Researcher: The target is a DUF6933 domain-containing protein from Actinomycetes, possibly just one domain of it. The site spans helices and their neighbouring loops, and the binder is a 67-residue minibinder.

Target sequence: MLIVRATKKLLRLAGPSTTRDDDRGTTLLGPWYATVLFWRPRAALLVNETTLLPVLLPLAPAATLTSRIAEQISTALTVYQAPVSFVDQERQHMQTAQLGGTANRSVVGVMTEFTRLAEIHHHDDSTVDLVELSAWLAATPCSPLYSRNVSPDRELIARLEAITT

Starting binder: MSASDESDDKAAELYREFVDKIEEALESYKKRKGDGGSISDLPSELFELKRTYFERIEELREEAAAR

The two are predicted to dock like this:
Amino acid sequence: MLIVRATKKLLRLAGPSTTRDDDRGTTLLGPWYATVLFWRPRAALLVNETTLLPVLLPLAPAATLTSRIAEQISTALTVYQAPVSFVDQERQHMQTAQLGGTANRSVVGVMTEFTRLAEIHHHDDSTVDLVELSAWLAATPCSPLYSRNVSPDRELIARLEAITT
Amino acid sequence: MSASDESDDKAAELYREFVDKIEEALESYKKRKGDGGSISDLPSELFELKRTYFERIEELREEAAAR
Repeated sequence: MLIVRATKKLLRLAGPSTTRDDDRGTTLLGPWYATVLFWRPRAALLVNETTLLPVLLPLAPAATLTSRIAEQISTALTVYQAPVSFVDQERQHMQTAQLGGTANRSVVGVMTEFTRLAEIHHHDDSTVDLVELSAWLAATPCSPLYSRNVSPDRELIARLEAITT
Repeated sequence: MSASDESDDKAAELYREFVDKIEEALESYKKRKGDGGSISDLPSELFELKRTYFERIEELREEAAAR
């Protein structure tokens, strides 16, 4: 089960919270935090609680958002060369999803910084490639990571390497 | 203080410097945007700040490992 911990802004668009604050679901990378970016068209920003990996995707249509989140996470993991067995396990866990509210202030803080940085990049180019911008954000030094792997992409790669022998 | 603690203190200092430069760039961006000025070089500025930080943190960790 995938837990999507959405900001109030996103919950108003995607639907009410249906899970507890302490529910982590079953995904191997844990919950994903989500917010809306009021761009044209609107976008969703996801941030993984474990690695802080950002993933951007189109918001519309809201009715398919959670299934498209699972698909975009799977694509991102493949881009970072995650083992096929890991991606398959995550895909199975993400076949069901629930919305919750945000709980981890540190992850929300990272989400806020990524929103600021993404907005500047988007403002310069209204036809921004969301996959490319996601990769650019993922290579950003973050406060929780500077003493470890520095950036979310390196944090994910290190975790994936620890799984692969 | 151990060599590991000294290295962690230097890493924290490098990170604070990086954040300060990012905030300075973002503040300059808000000013230019509010005044109708050009902001077309901001993405390159942010990329260069990130690249410079990675070089400095890598150098710091290499120095600590060589001790």

Modeller: All the structures and binding outcomes here are computed, not measured. Each mutant is compared with the parent, meaning the best design so far.

Researcher: Binder Y15, in helix 1, lies against target P141, C142, S143 and Y146 and hydrogen-bonds to the S143 backbone. In helix 2, L42 touches target I120 and P43 grazes H121. True or false: Y15->H/L42->V/P43->Q binds less tightly than the parent.

Modeller: True, it is predicted to bind less tightly. H15 only brushes target Y146, and V42 and Q43 make no lasting contact. The smaller side chains at 15 and 42 probably fall short, though the three changes can't be separated.

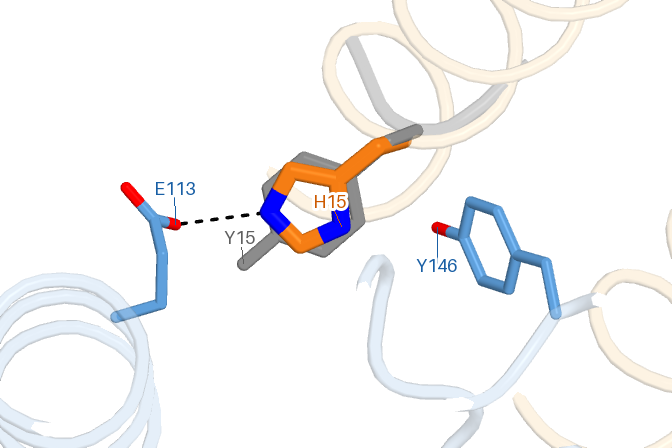
Y15->H near target E113 and Y146, with the old binder laid onto the new pose; close-ups show the old side chain gray, the new orange and target residues blue. These views use one predicted model apiece and draw its polar contacts as dashes; the description keeps to bonds found in a majority of the models.

Researcher: Will the target be bound less tightly after P43->H, replacing the proline that grazes its H121?

Modeller: No, about equally tightly in the prediction. The histidine rests against H121, but that contact seems to add little.

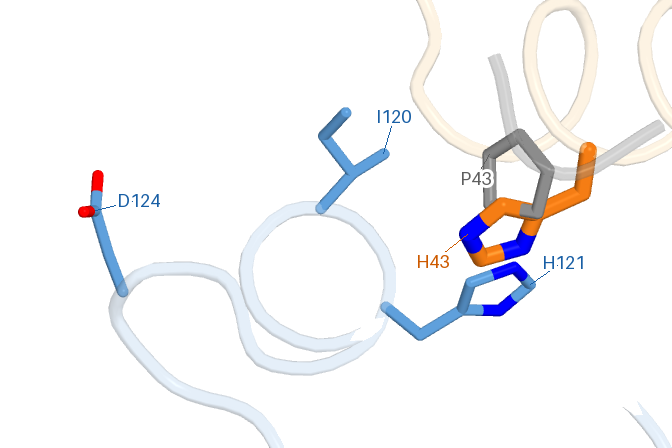
P43->H with target I120, H121 and D124.

Researcher: Is Y15->R, replacing the ring that lies along target P141 to S143, harmful or helpful?

Modeller: Very harmful, the prediction says, with no reliable pose. A flexible, charged arginine probably can't replace a flat ring on that loop.

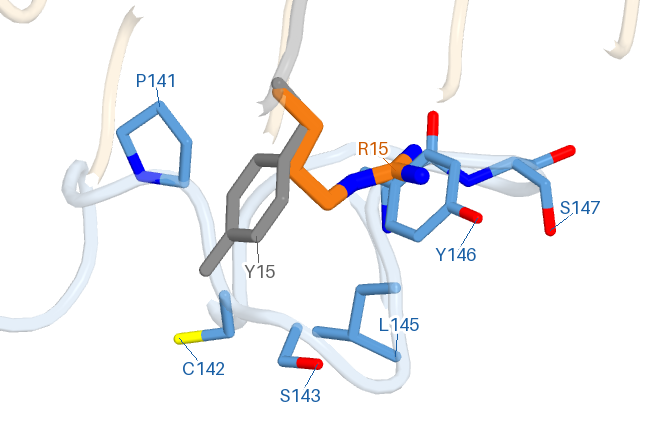
Y15->R laid onto the parent's pose, with target P141, C142, S143 and Y146.

Researcher: Binder A12 touches target Y146. K50 lies against W136 and T140 and hydrogen-bonds to both, while R61 bonds to the backbone of Y146 and R148. Would A12->V/K50->I/R61->F hurt binding?

Modeller: Yes, it's predicted to hurt badly, leaving no convincing placement. Isoleucine and phenylalanine side chains can't make those hydrogen bonds, but no single change can be blamed.

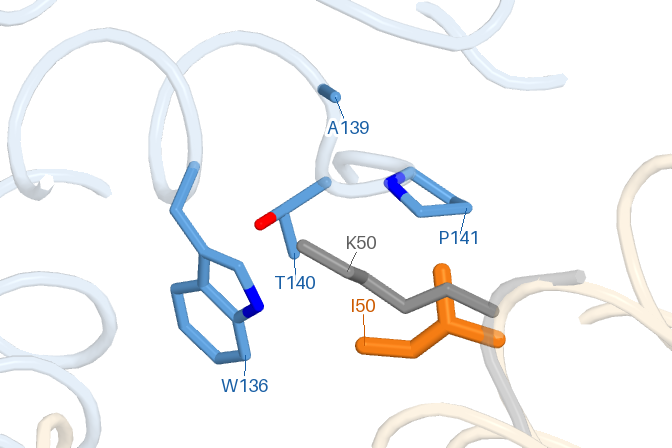
K50->I laid onto the parent's pose, with target W136, A139, T140 and P141.

Researcher: True or false: P43->D, at the proline beside target H121, weakens binding.

Modeller: False; predicted binding is roughly equal. D43 hydrogen-bonds to H121 and binder Y29 reaches target D124, but binder L42 loses I120. The gains and loss may cancel.

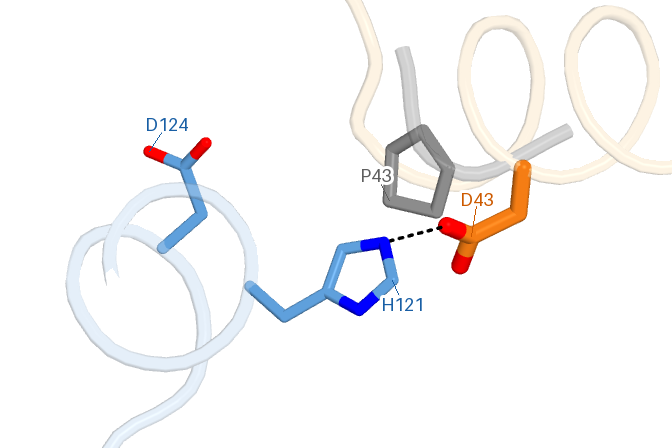
P43->D with target H121 and D124.

Researcher: Binder F47, in helix 2, has no consistent target contact. Will binding be less tight after F47->D?

Modeller: No, it is modelled as tighter. D47 hydrogen-bonds to target W136, and binder P43 settles against H121. Tryptophan's ring NH can donate to a carboxylate, so an idle hydrophobic group plausibly becomes a useful polar one. This mutant becomes the parent.

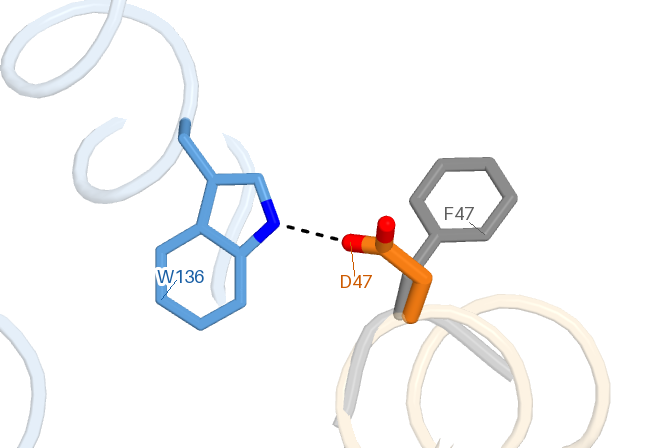
F47->D with target W136.

Researcher: Is Y15->I, again at the tyrosine on the target's P141 loop, harmful or helpful?

Modeller: Very harmful, apparently; the prediction finds no dependable pose. Hydrophobicity alone seems insufficient in this arrangement, since isoleucine lacks tyrosine's reach, ring and hydroxyl.

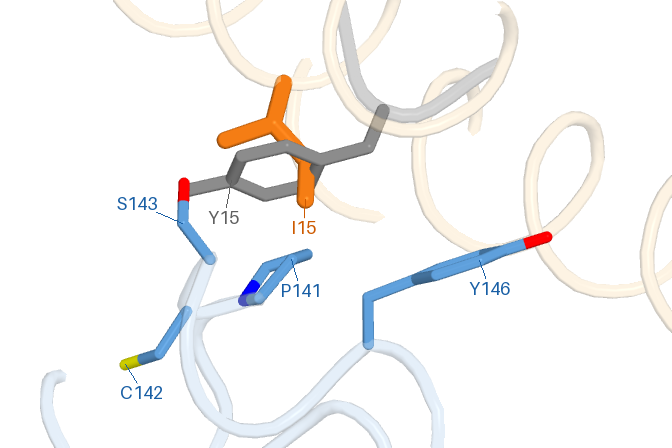
Y15->I with target P141, C142, S143 and Y146.

Researcher: Binder E23 forms a salt bridge with target R116 but sits near the like-charged E113. Would Y15->A/E23->M/R61->Q, which also replaces that tyrosine and the backbone-bonding arginine, hurt?

Modeller: Yes, it's predicted to hurt greatly, and the pose is unresolved. Losing Y15 could be enough, judging by its single changes, though the salt bridge is removed too.

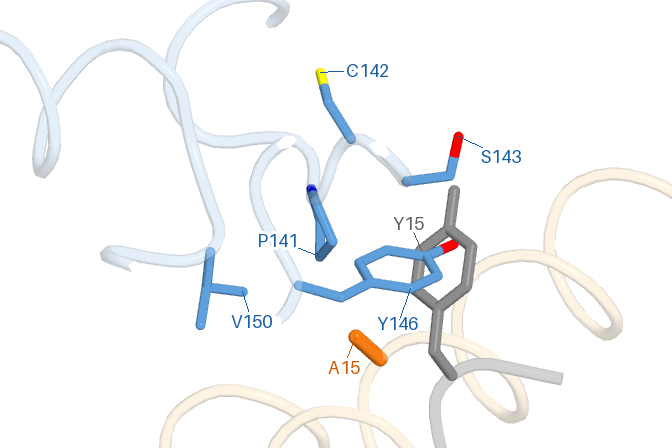
Y15->A with target P141, C142, S143, Y146 and V150.

Researcher: Binder G37, in a loop, stays clear of the target. P43 touches target H121, and F54 lies against P141, V150 and R154. True or false: G37->V/P43->H/F54->L binds less tightly.

Modeller: False; tighter binding is predicted, and this becomes the parent. H43 hydrogen-bonds to the side chain and backbone of target H121 and touches V128. L54 keeps P141 and R154, while V37 stays clear. The pose shifts: binder Y15 leaves P141 and C142 for E113, A12 leaves Y146, and F18 and V19 meet L117 and R116. The smaller leucine may permit this reseating, but no change is isolated here, and P43->H alone was neutral earlier.

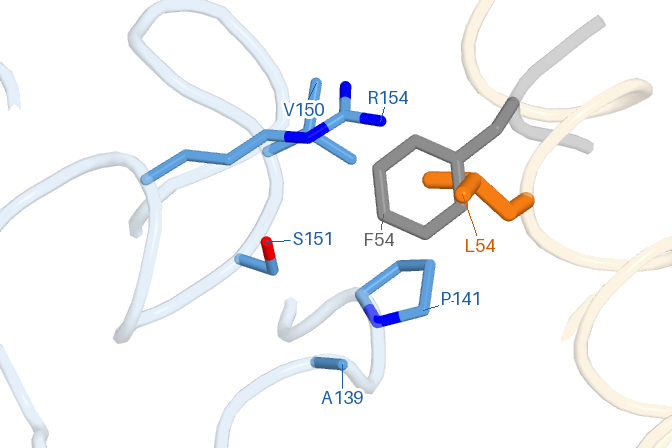
F54->L with target P141, V150 and R154.

Researcher: Now binder F18 touches target L117, L54 touches P141 and R154, and R61 bonds to the R148 backbone. Will binding be less tight after F18->R/L54->E/R61->M?

Modeller: Yes, far less tight by prediction, with no trustworthy pose. Putting charges into two hydrophobic contacts is a plausible cause.

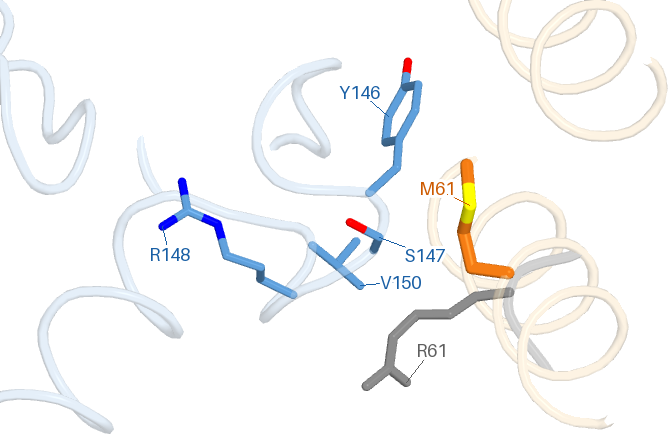
R61->M laid onto the parent's pose, with target Y146, S147, R148 and V150.

Researcher: Binder L26 touches target I120 and H123. K50 bonds to the W136 backbone and lies along A139 and T140, and L54 covers P141. Is L26->I/K50->R/L54->N harmful or helpful?

Modeller: Very harmful, as modelled. R50 keeps lysine's contacts and adds target P141, but I26 loses H123 and N54 only skims V150 and R154. The pose moves again, with helix 1 regaining its earlier contacts and losing its newer ones. Polar asparagine may suit position 54 poorly, though three changes share the result.

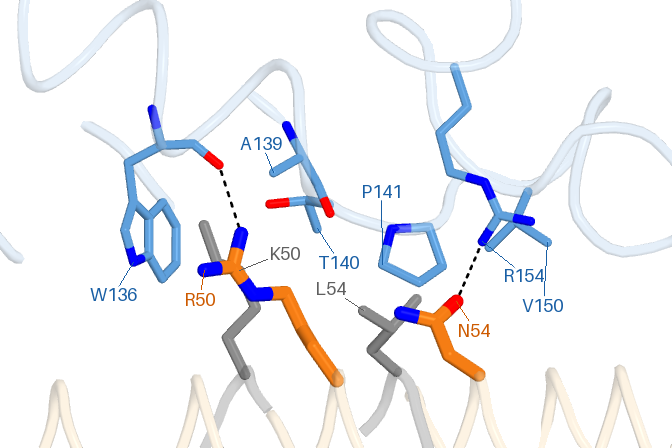
K50->R/L54->N with target W136, T140, P141, V150 and R154.

Researcher: Binder Y53 rests on target P141 and hydrogen-bonds to Y146. Would Y53->H hurt?

Modeller: Yes, it's predicted to hurt severely. H53 still touches P141 but loses the bond, and binder H43 loses target V128. Histidine is probably too short to span from P141 to Y146.

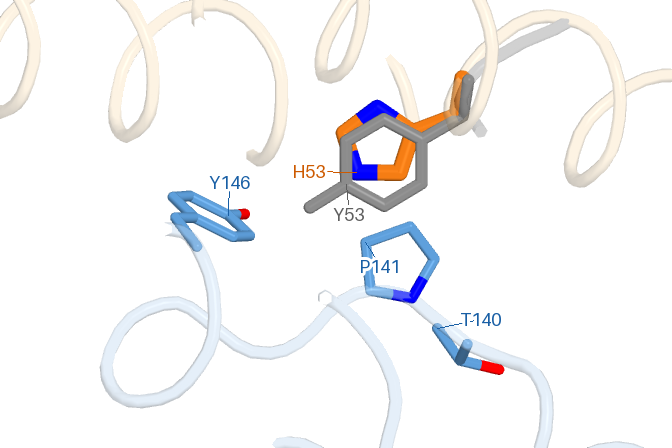
Y53->H with target T140, P141 and Y146.

Researcher: True or false: R61->G, at the arginine bonded to the target's R148 backbone, weakens binding.

Modeller: False; computed binding is about the same, although glycine makes no regular contact. That bond, near the binder's end, may be too exposed to water to be worth much.

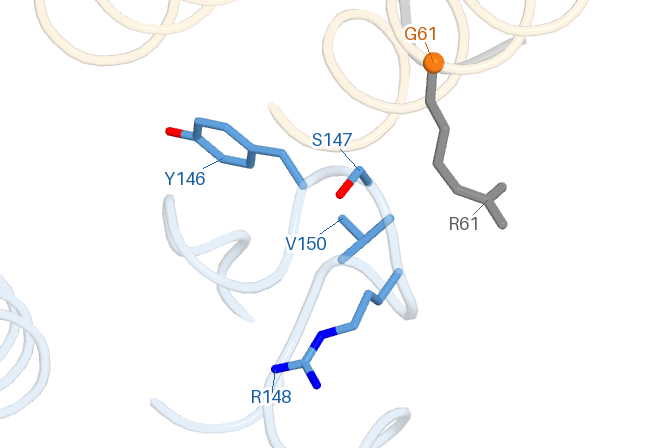
R61->G with target Y146, S147, R148 and V150.

Researcher: Binder F18 sits on target L117, E23 pairs with R116, and Y53 bonds to Y146. Will binding be less tight after F18->V/E23->Q/Y53->W?

Modeller: Yes, it's expected to be much less tight. V18 falls out of contact, and Q23 only brushes target R116 and I120. W53 covers T140 and P141 without bonding to Y146, and binder H43 loses V128. Any of these could matter, but the missing Y146 bond echoes Y53->H.

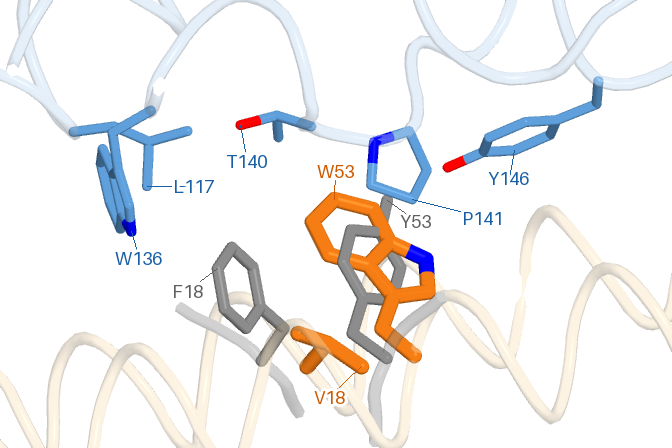
Y53->W/F18->V with target L117, W136, T140, P141 and Y146.

Researcher: Is K50->Q harmful or helpful? That lysine bonds to the target's W136 backbone and lies against W136, A139 and T140.

Modeller: Helpful, the prediction suggests, and it becomes the parent. Q50 keeps those contacts and adds a hydrogen bond to T140. Binder E23, Y53 and L54 also gain contact with target I120, T140 and V150, respectively. A neutral amide can both donate and accept hydrogen bonds, and probably costs less to bury than a charge.

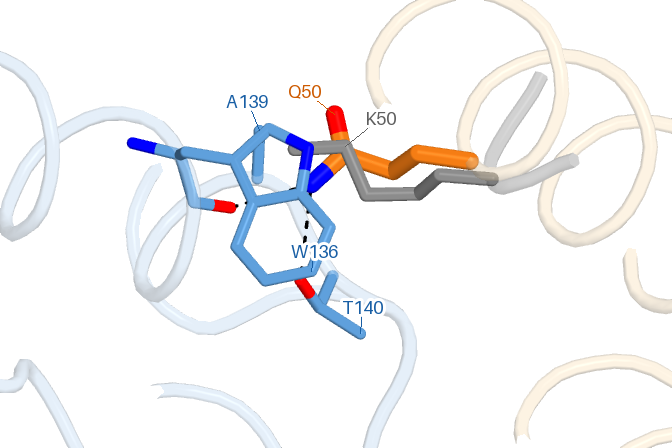
K50->Q with target W136, A139 and T140.

Researcher: Binder I22, in helix 1, touches target I120. Would I22->L hurt?

Modeller: No, the prediction shows no real effect. Leucine keeps I120 and also reaches W136, so either hydrophobic shape seems to fit.

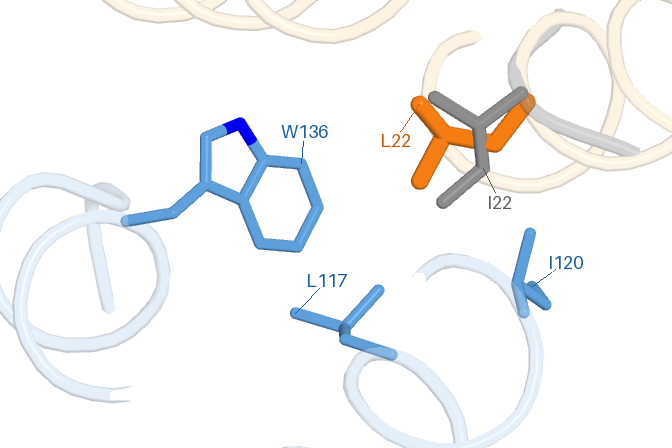
I22->L with target L117, I120 and W136.

Researcher: Binder H43 bonds to target H121, Y53 bonds to Y146, and I57 touches P141 and Y146. True or false: H43->K/Y53->H/I57->F binds less tightly.

Modeller: True, weaker binding is predicted. K43 trades target H121 for a salt bridge with E132, F57 adds V150, and H53 retains only P141. Binder Y29, L46 and Q50 lose their packing against H123, W136 and T140, respectively. Y53->H is a likely contributor, given its effect alone.

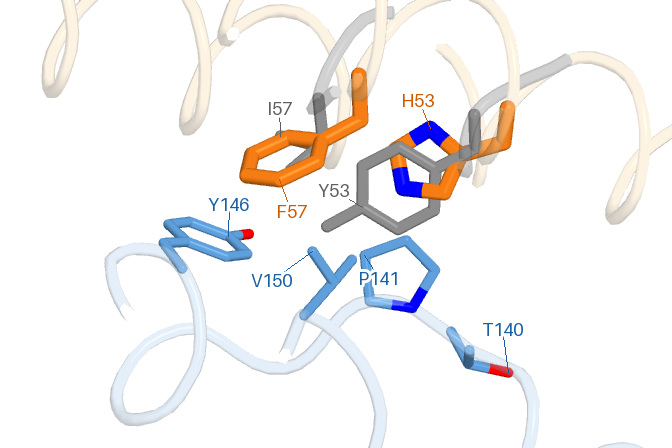
I57->F/Y53->H with target T140, P141, Y146 and V150.

Researcher: Binder E13 stays off the target, Y15 touches target E113, and I22 touches I120. Will binding be less tight after E13->V/Y15->K/I22->L?

Modeller: No, about equally tight as modelled, so the parent stays. V13 remains clear, L22 adds target W136, and K15 forms a salt bridge with E113. Position 15 probably tolerates a positive charge now because it faces a glutamate instead of the P141 loop.

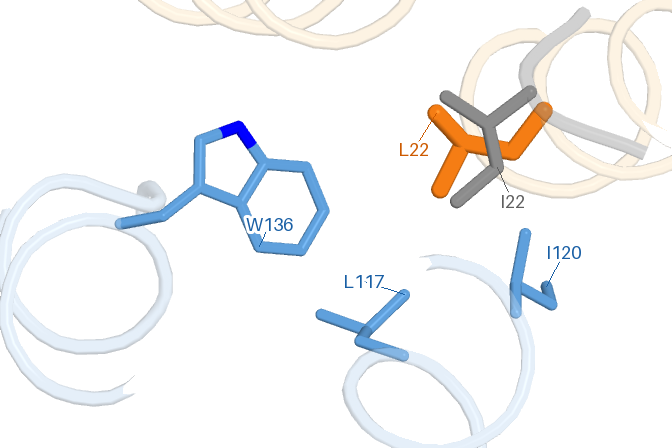
I22->L with target L117, I120 and W136.

Researcher: Which design is best overall?

Modeller: The one carrying G37->V/P43->H/F47->D/K50->Q/F54->L. It is predicted to bind far better than the start, with a confidently modelled interface.

Final binder: MSASDESDDKAAELYREFVDKIEEALESYKKRKGDGVSISDLHSELDELQRTYLERIEELREEAAAR

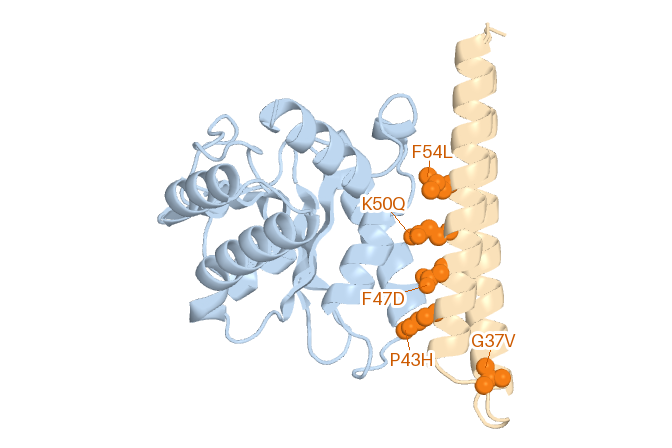
The final complex, with the target pale blue, the binder pale orange and side chains that differ from the start as orange spheres.

Researcher: What does this target want from a binder?

Modeller: The predictions favor hydrophobic side chains at binder positions 18, 22 and 26, covering target L117 and I120, with E23 paired to R116. On helix 2, they favor tyrosine at 53 to span target P141 and Y146, and neutral glutamine at 50 for W136 and T140. Aspartate at 47 helps, although its bond to W136 is not evident in the final model. Histidine at 43, facing H121, and leucine at 54, on P141, are supported only as part of a group of changes.

They argue against shortening Y53 and, less cleanly, against charged or polar residues at 18 and 54. Position 15 depends on the pose: it favors tyrosine when facing the target's P141 loop, but appears to accept lysine when facing E113. R61 looks dispensable in the shifted pose, and an added contact does not always improve predicted binding.